Interviewer: How does a small helical binder cover exposed leucines and phenylalanines while accommodating the loops and charges around them? That is the problem at this site on a ribosomal L7/L12-like protein from Nocardiopsaceae.

The target is: MVVAVAGLFDRLLGGSQGPTPLTEEAIDEARLLIAEDKPIQAIKAIREHTGMGLVEAKSVADAIAEGRPVPGAPVANLADRARELRDQDRIADAVRLVATETGMTEDEAARFIGSLD

The starting minibinder is: SIERVMRPYHERLLRGGPEEMQRVIRRIHDSYGPEFVRLYVPVAERLLAASSDPALRERIADQIRFARSLLAQ

Here is the predicted structure of the unmutated complex.
């Protein structure tokens, strides 16, 4: 698992994104502000959290206000996605997903998936 | 060896300081899940045991405490 952990750091450190990804916490904060009729503050919070541009942040805020799917929103974290596939008896798909996203071997991924609740 | 495998992590700990590494661990937690943070802790404990530099050891210990604080939520 040392190699798997190093691979996670390498992927996260080696990413070219620069900005922090949009998280559920940031979306929830923006949704609260929009519900309070403070859409400009919601846009500002999104920009502060992610570093994205004004146009992109406004697009996110507009999606929240309109009840549309949020651009770039995380649907579920990797472990939850893998667990869902495993629970559907799609073991090979779960192993492939984890191995692809983390760089761990399929044997390591299978052991990890088996350890999930 | 663990030192060679973890070299990019070591360089980040020494160069970027604790805020950068906390941000990476939080990204692991948020994007990959707390289960992956649980994978990190034993690896960091092994790295701590293998390290003799007092400043590096202190930073690794701080990262373990931070990771455990995320898991305790």
């Amino acid at each position: 698992m040392v190699v798997a952990v190093a691979g996670l750091f390498d992927r996260l450190l080696g990413g070219s994104q620069g900005p922090t990804p949009l998280t559920e916490e940031a979306i929830d904060e923006a949704r609260l502000l929009i519900a309070e009729d403070k859409p400009i503050q919601a846009i500002k919070a999104i920009r502060e959290h992610t570093g994205m541009g004004l146009v992109e942040a406004k697009s996110v805020a507009d999606a929240i206000a309109e009840g549309r799917p949020v651009p770039g929103a995380p649907v579920a974290n990797l472990a939850d996605r893998a667990r869902e596939l495993r629970d559907q008896d799609r073991i090979a798909d779960a192993v492939r997903l984890v191995a692809t996203e983390t760089g761990m071997t399929e044997d390591e991924a299978a052991r990890f998936i088996g350890s999930l609740d | 060896s663990i030192e060679r495998v973890m070299r990019p992590y070591h360089e980040r700990l020494l160069r970027g300081g604790p805020e950068e590494m906390q941000r990476v661990i939080r990204r692991i937690h948020d994007s990959y899940g707390p289960e992956f943070v649980r994978l990190y802790v034993p690896v960091a404990e092994r790295l701590l045991a293998a390290s003799s530099d007092p400043a590096l050891r202190e930073r690794i210990a701080d990262q373990i405490r931070f990771a455990r604080s995320l898991l305790a939520q």

Designer: It begins by laying three helices against that oily surface. However plausible, all structures and binding effects here are computed, not measured.

Interviewer: What does p.Arg27Thr do, in the binder's second helix?

Designer: It is predicted to be harmless, but no improvement, so the starting design remains the current lead. Arginine rests against target Leu12, whereas the shorter threonine only grazes target Thr23. That arginine contact seems dispensable.

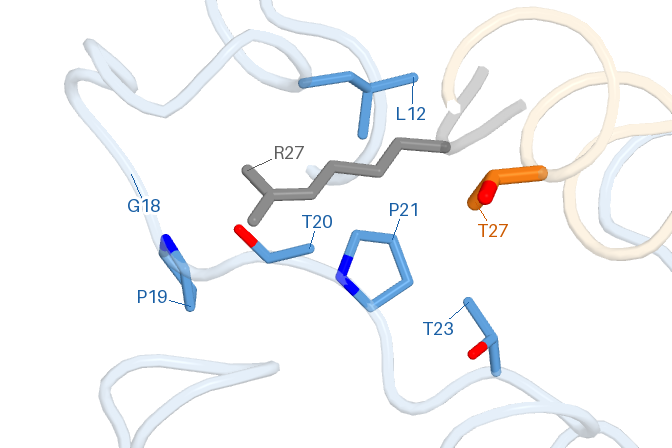
Binder p.Arg27Thr, with the old side chain gray, the new one orange, and target residues including Leu12 and Thr23 blue. Dashes in these pictures mark polar contacts in a single prediction; some don't hold up in repeat predictions, and the text doesn't count them.

Interviewer: And p.Arg27Leu with p.Ser31His, in the same helix?

Designer: This candidate is a better predicted binder and becomes the current lead. Leucine keeps the contact with target Leu12. Histidine retains serine's backbone hydrogen bond to target Leu78 and also reaches target Pro21, while binder Tyr9 gains contacts with target Ala6 and Asp10. Broader packing may explain the gain, though neither substitution can be credited alone.

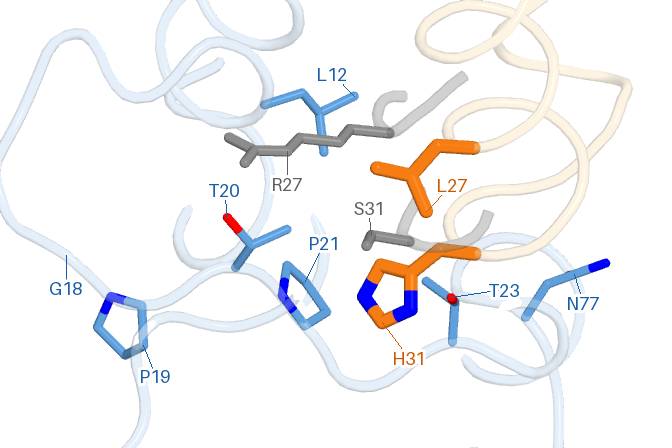
Binder p.Arg27Leu and p.Ser31His, with target Leu12, Pro21 and Asn77.

Interviewer: What about neighboring p.Asp30Leu?

Designer: It is strongly disfavored by the calculation. Aspartate only brushes target Asn77, yet with leucine no reliable binding arrangement emerges. So faint a contact does not explain the loss.

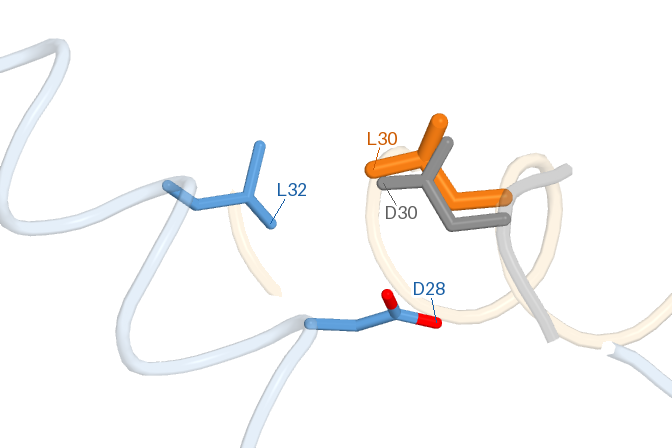
Binder p.Asp30Leu, with target Asp28 and Leu32.

Interviewer: How does p.Phe36Arg fare, in the third helix?

Designer: It is expected to reduce affinity. Phenylalanine sits among target Leu8, Leu78, Ala79, Thr102, Met104 and Phe112. With arginine, the binder docks differently and forms a salt bridge to target Asp10. The largely nonpolar pocket probably accommodates a charge poorly.

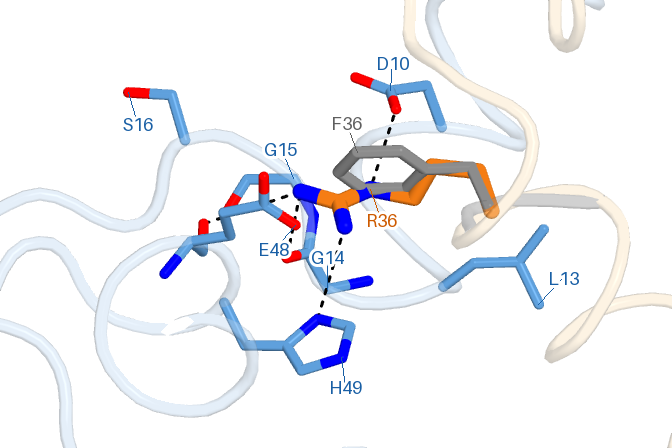
Binder p.Phe36Arg, with target Asp10, Leu13 and Gly14, the old binder overlaid on the new pose.

Interviewer: And p.Gly33Arg, in the loop between those helices?

Designer: It is predicted to be very harmful. Glycine lies just within reach of target Asn77, and the arginine variant cannot be placed with confidence. The turn may need glycine's small size or backbone freedom.

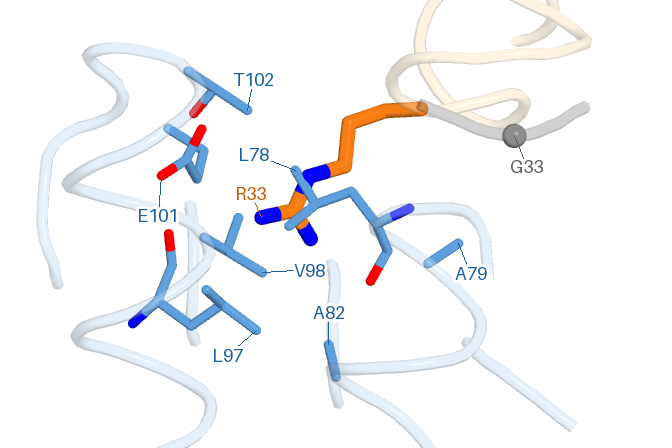
Binder p.Gly33Arg overlaid on the earlier pose, with target Leu78, Ala79 and Glu101.

Interviewer: What happens with p.Tyr9Val, in the first helix?

Designer: It is far superior by the score and is carried forward. Tyrosine spans target Ala6, Phe9, Asp10 and Leu13 and makes hydrogen bonds, while valine nestles against target Leu8 and Phe9. The binder shifts, giving up contacts with target Val2 and Ala6. Its Ser1 backbone now bonds to target Glu108, and its Arg4 pairs with that glutamate and bonds to the target's Gly103 backbone. The smaller side chain plausibly permits this new seating.

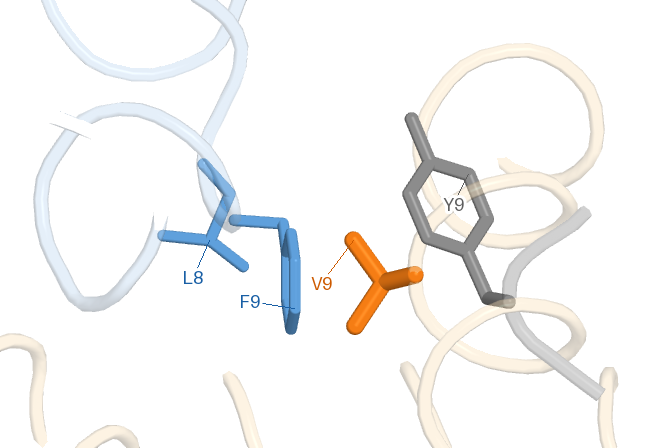
Binder p.Tyr9Val, with target Leu8 and Phe9, the old binder overlaid on the new pose.

Interviewer: What about p.Ser1Lys, at the amino terminus?

Designer: That candidate is a much poorer predicted binder. Lysine finds no stable partner, both binder positions 1 and 4 lose target Glu108, and the first helix shifts toward target Val2 and Val3. Serine bonds through its backbone, so why the side chain matters is unclear.

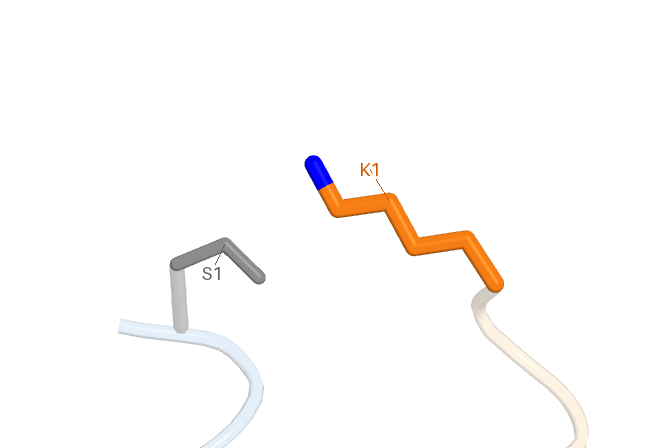
Binder p.Ser1Lys, the old binder overlaid on the new pose, with no target residue close enough to draw.

Interviewer: And p.Arg23Ser, in the second helix?

Designer: The calculation strongly disfavors it. Arginine skims target Leu13, Thr23 and His49, while serine makes no lasting contact. Binder Val24 also loses target Phe9, and binder Arg26 loses target Thr23, so the cost may be indirect.

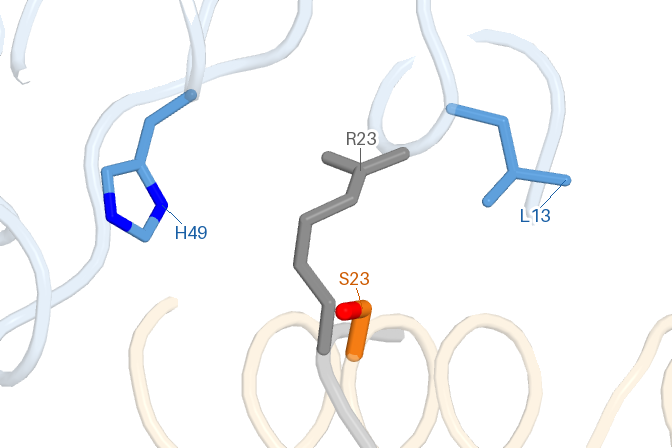
Binder p.Arg23Ser, with target Leu13 and His49.

Interviewer: How about p.Arg4Glu with p.Phe36Leu, in the first and third helices?

Designer: Together they are expected to reduce affinity sharply. Glutamate loses arginine's links to target Gly103 and Glu108, and the latter may repel it. Leucine keeps only target Phe112 from the aromatic ring's pocket, and the binder shifts. Either change could be responsible.

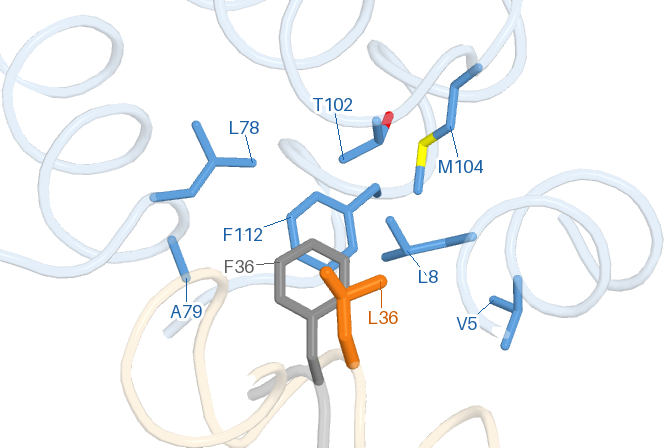
Binder p.Phe36Leu, with target Leu78, Ala79, Thr102 and Phe112.

Interviewer: And p.Arg15Ala with p.Leu56Glu, in the first and fourth helices?

Designer: The pair is predicted to be helpful and joins the current lead. Neither position touches the target steadily, before or after, and binder Val24 loses target Leu13. The contacts do not explain this gain.

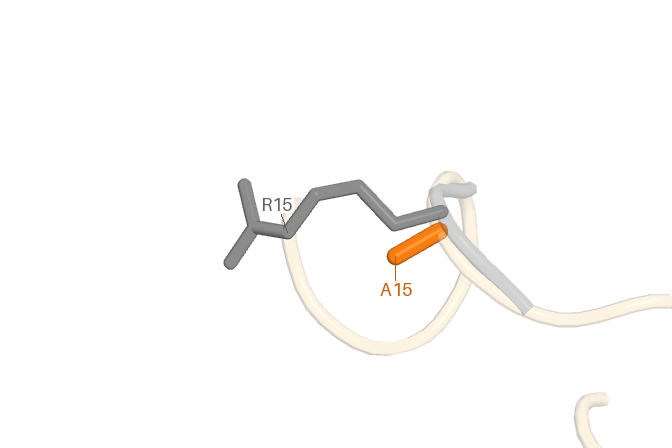
Binder p.Arg15Ala, with no target residue close enough to draw.

Interviewer: What does p.His31Phe do, in the second helix?

Designer: It is far inferior by the score. Phenylalanine still lies against target Pro21 and Pro74, but its ring cannot make histidine's hydrogen bond to the target's Leu22 backbone. Binder Asp30 also loses its bond to the target's Glu24 backbone. This edge appears to prefer a ring that can hydrogen-bond.

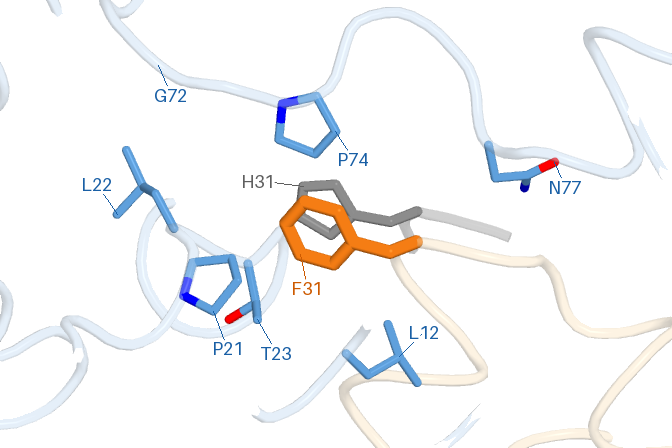
Binder p.His31Phe, with target Pro21, Leu22, Thr23 and Pro74.

Interviewer: What about p.Ile28Ala with p.His31Arg, along that helix?

Designer: They are predicted to be very harmful, leaving no dependable model of the complex. Alanine probably cannot cover target Leu12 as isoleucine does, and flexible arginine may fit poorly where histidine meets the target's prolines. Their effects cannot be separated.

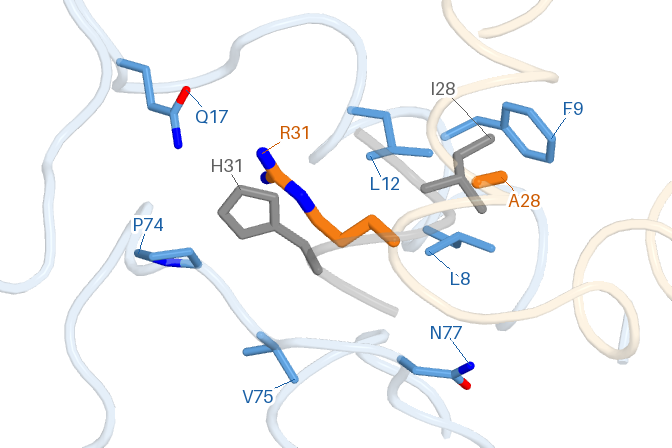
Binder p.Ile28Ala and p.His31Arg, with target Leu8, Phe9, Leu12 and Pro74.

Interviewer: And p.Val5Ala with p.Glu35Asp, in the first and third helices?

Designer: This is a far poorer predicted binder. Valine presses against target Thr102 and Met104, whereas alanine hardly reaches the surface. Aspartate keeps glutamate's partners, including the salt bridge to target Arg83. Lost packing is the more visible change, but either shortening could matter.

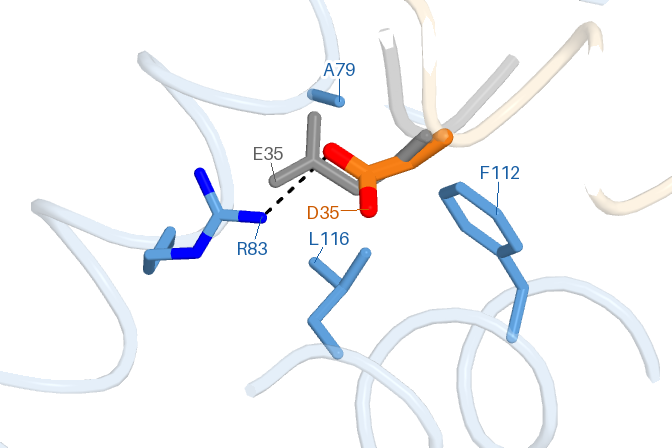
Binder p.Glu35Asp, with target Ala79, Arg83, Phe112 and Leu116.

Interviewer: How do p.Arg23Val and p.Asp30Met fare, in the second helix?

Designer: They are heavily disfavored by the calculation, and the binder's placement becomes uncertain. In the current lead, Arg23 grazes target Thr23 and His49, while Asp30 meets target Pro74 and bonds to the target's Glu24 backbone. Nonpolar replacements may suit this polar rim badly.

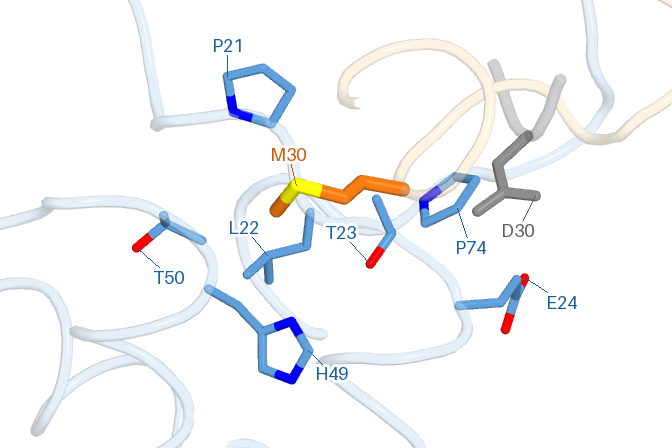
Binder p.Asp30Met overlaid on the earlier pose, with target Thr23, Glu24 and Pro74.

Interviewer: What about p.Arg23Lys with p.Glu35Asp, which preserve both charges?

Designer: Affinity is expected to fall greatly. Lysine gains a hydrogen bond to the target's His49 backbone and aspartate retains target Arg83, although binder Leu27 loses target Leu22. These contacts hardly explain so large a drop. Side-chain shape may matter beyond charge, but p.Glu35Asp never appears alone.

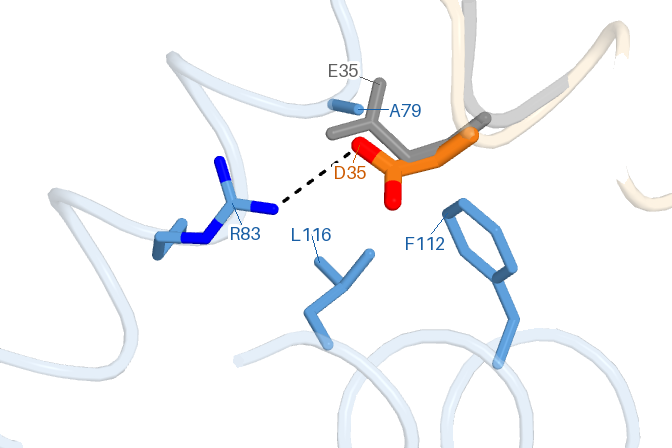
Binder p.Glu35Asp, with target Arg83, Ala79, Phe112 and Leu116.

Interviewer: And p.Tyr32His with p.Phe36Thr, flanking the glycine turn?

Designer: This candidate is much inferior by the score, with no convincing docked structure. Tyrosine covers target Leu8, Phe9 and Leu78 and hydrogen-bonds to the target's backbone, while phenylalanine fills the adjoining pocket. Smaller, more polar residues probably leave this core underfilled.

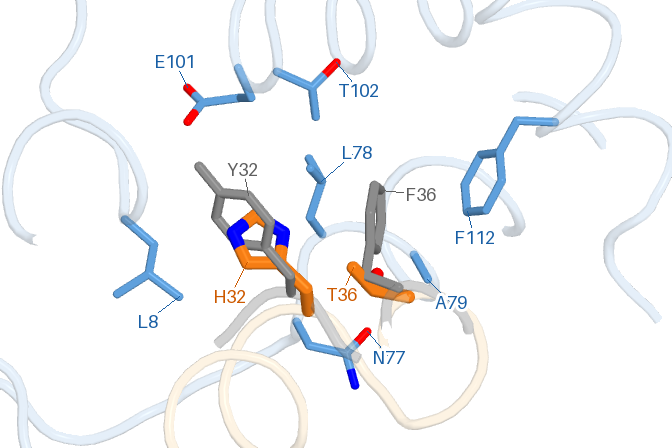
Binder p.Tyr32His and p.Phe36Thr overlaid on the earlier pose, with target Leu8, Leu78, Thr102 and Phe112.

Interviewer: Which design comes out best overall?

Designer: The one combining p.Tyr9Val, p.Arg15Ala, p.Arg27Leu, p.Ser31His and p.Leu56Glu. It is a far better predicted binder than the start, with a confidently modelled interface.

Its sequence is: SIERVMRPVHERLLAGGPEEMQRVIRLIHDHYGPEFVRLYVPVAERLLAASSDPAERERIADQIRFARSLLAQ

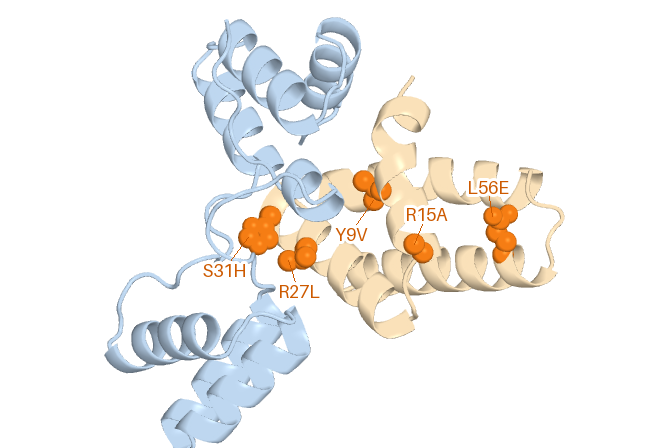
The final complex, with the target pale blue, the binder pale orange and the substituted side chains as orange spheres.

Interviewer: So what does this target want from a binder?

Designer: The predictions favor an aromatic core, binder Tyr32 and Phe36, around target Leu78, with glycine in the intervening turn. Compact binder Val9 suits target Phe9, while binder Val5, Leu27 and Ile28 extend the nonpolar cover.

At the rim, they favor polar partners: binder His31 and Asp30 for the target's backbone, binder Ser1 and Arg4 for target Glu108, and binder Glu35 for target Arg83. Binder Arg23 is preferred despite its faint contacts. Several of these preferences rest only on paired substitutions. The predictions argue against putting charge in the aromatic pocket, shrinking the core or making the polar rim greasy.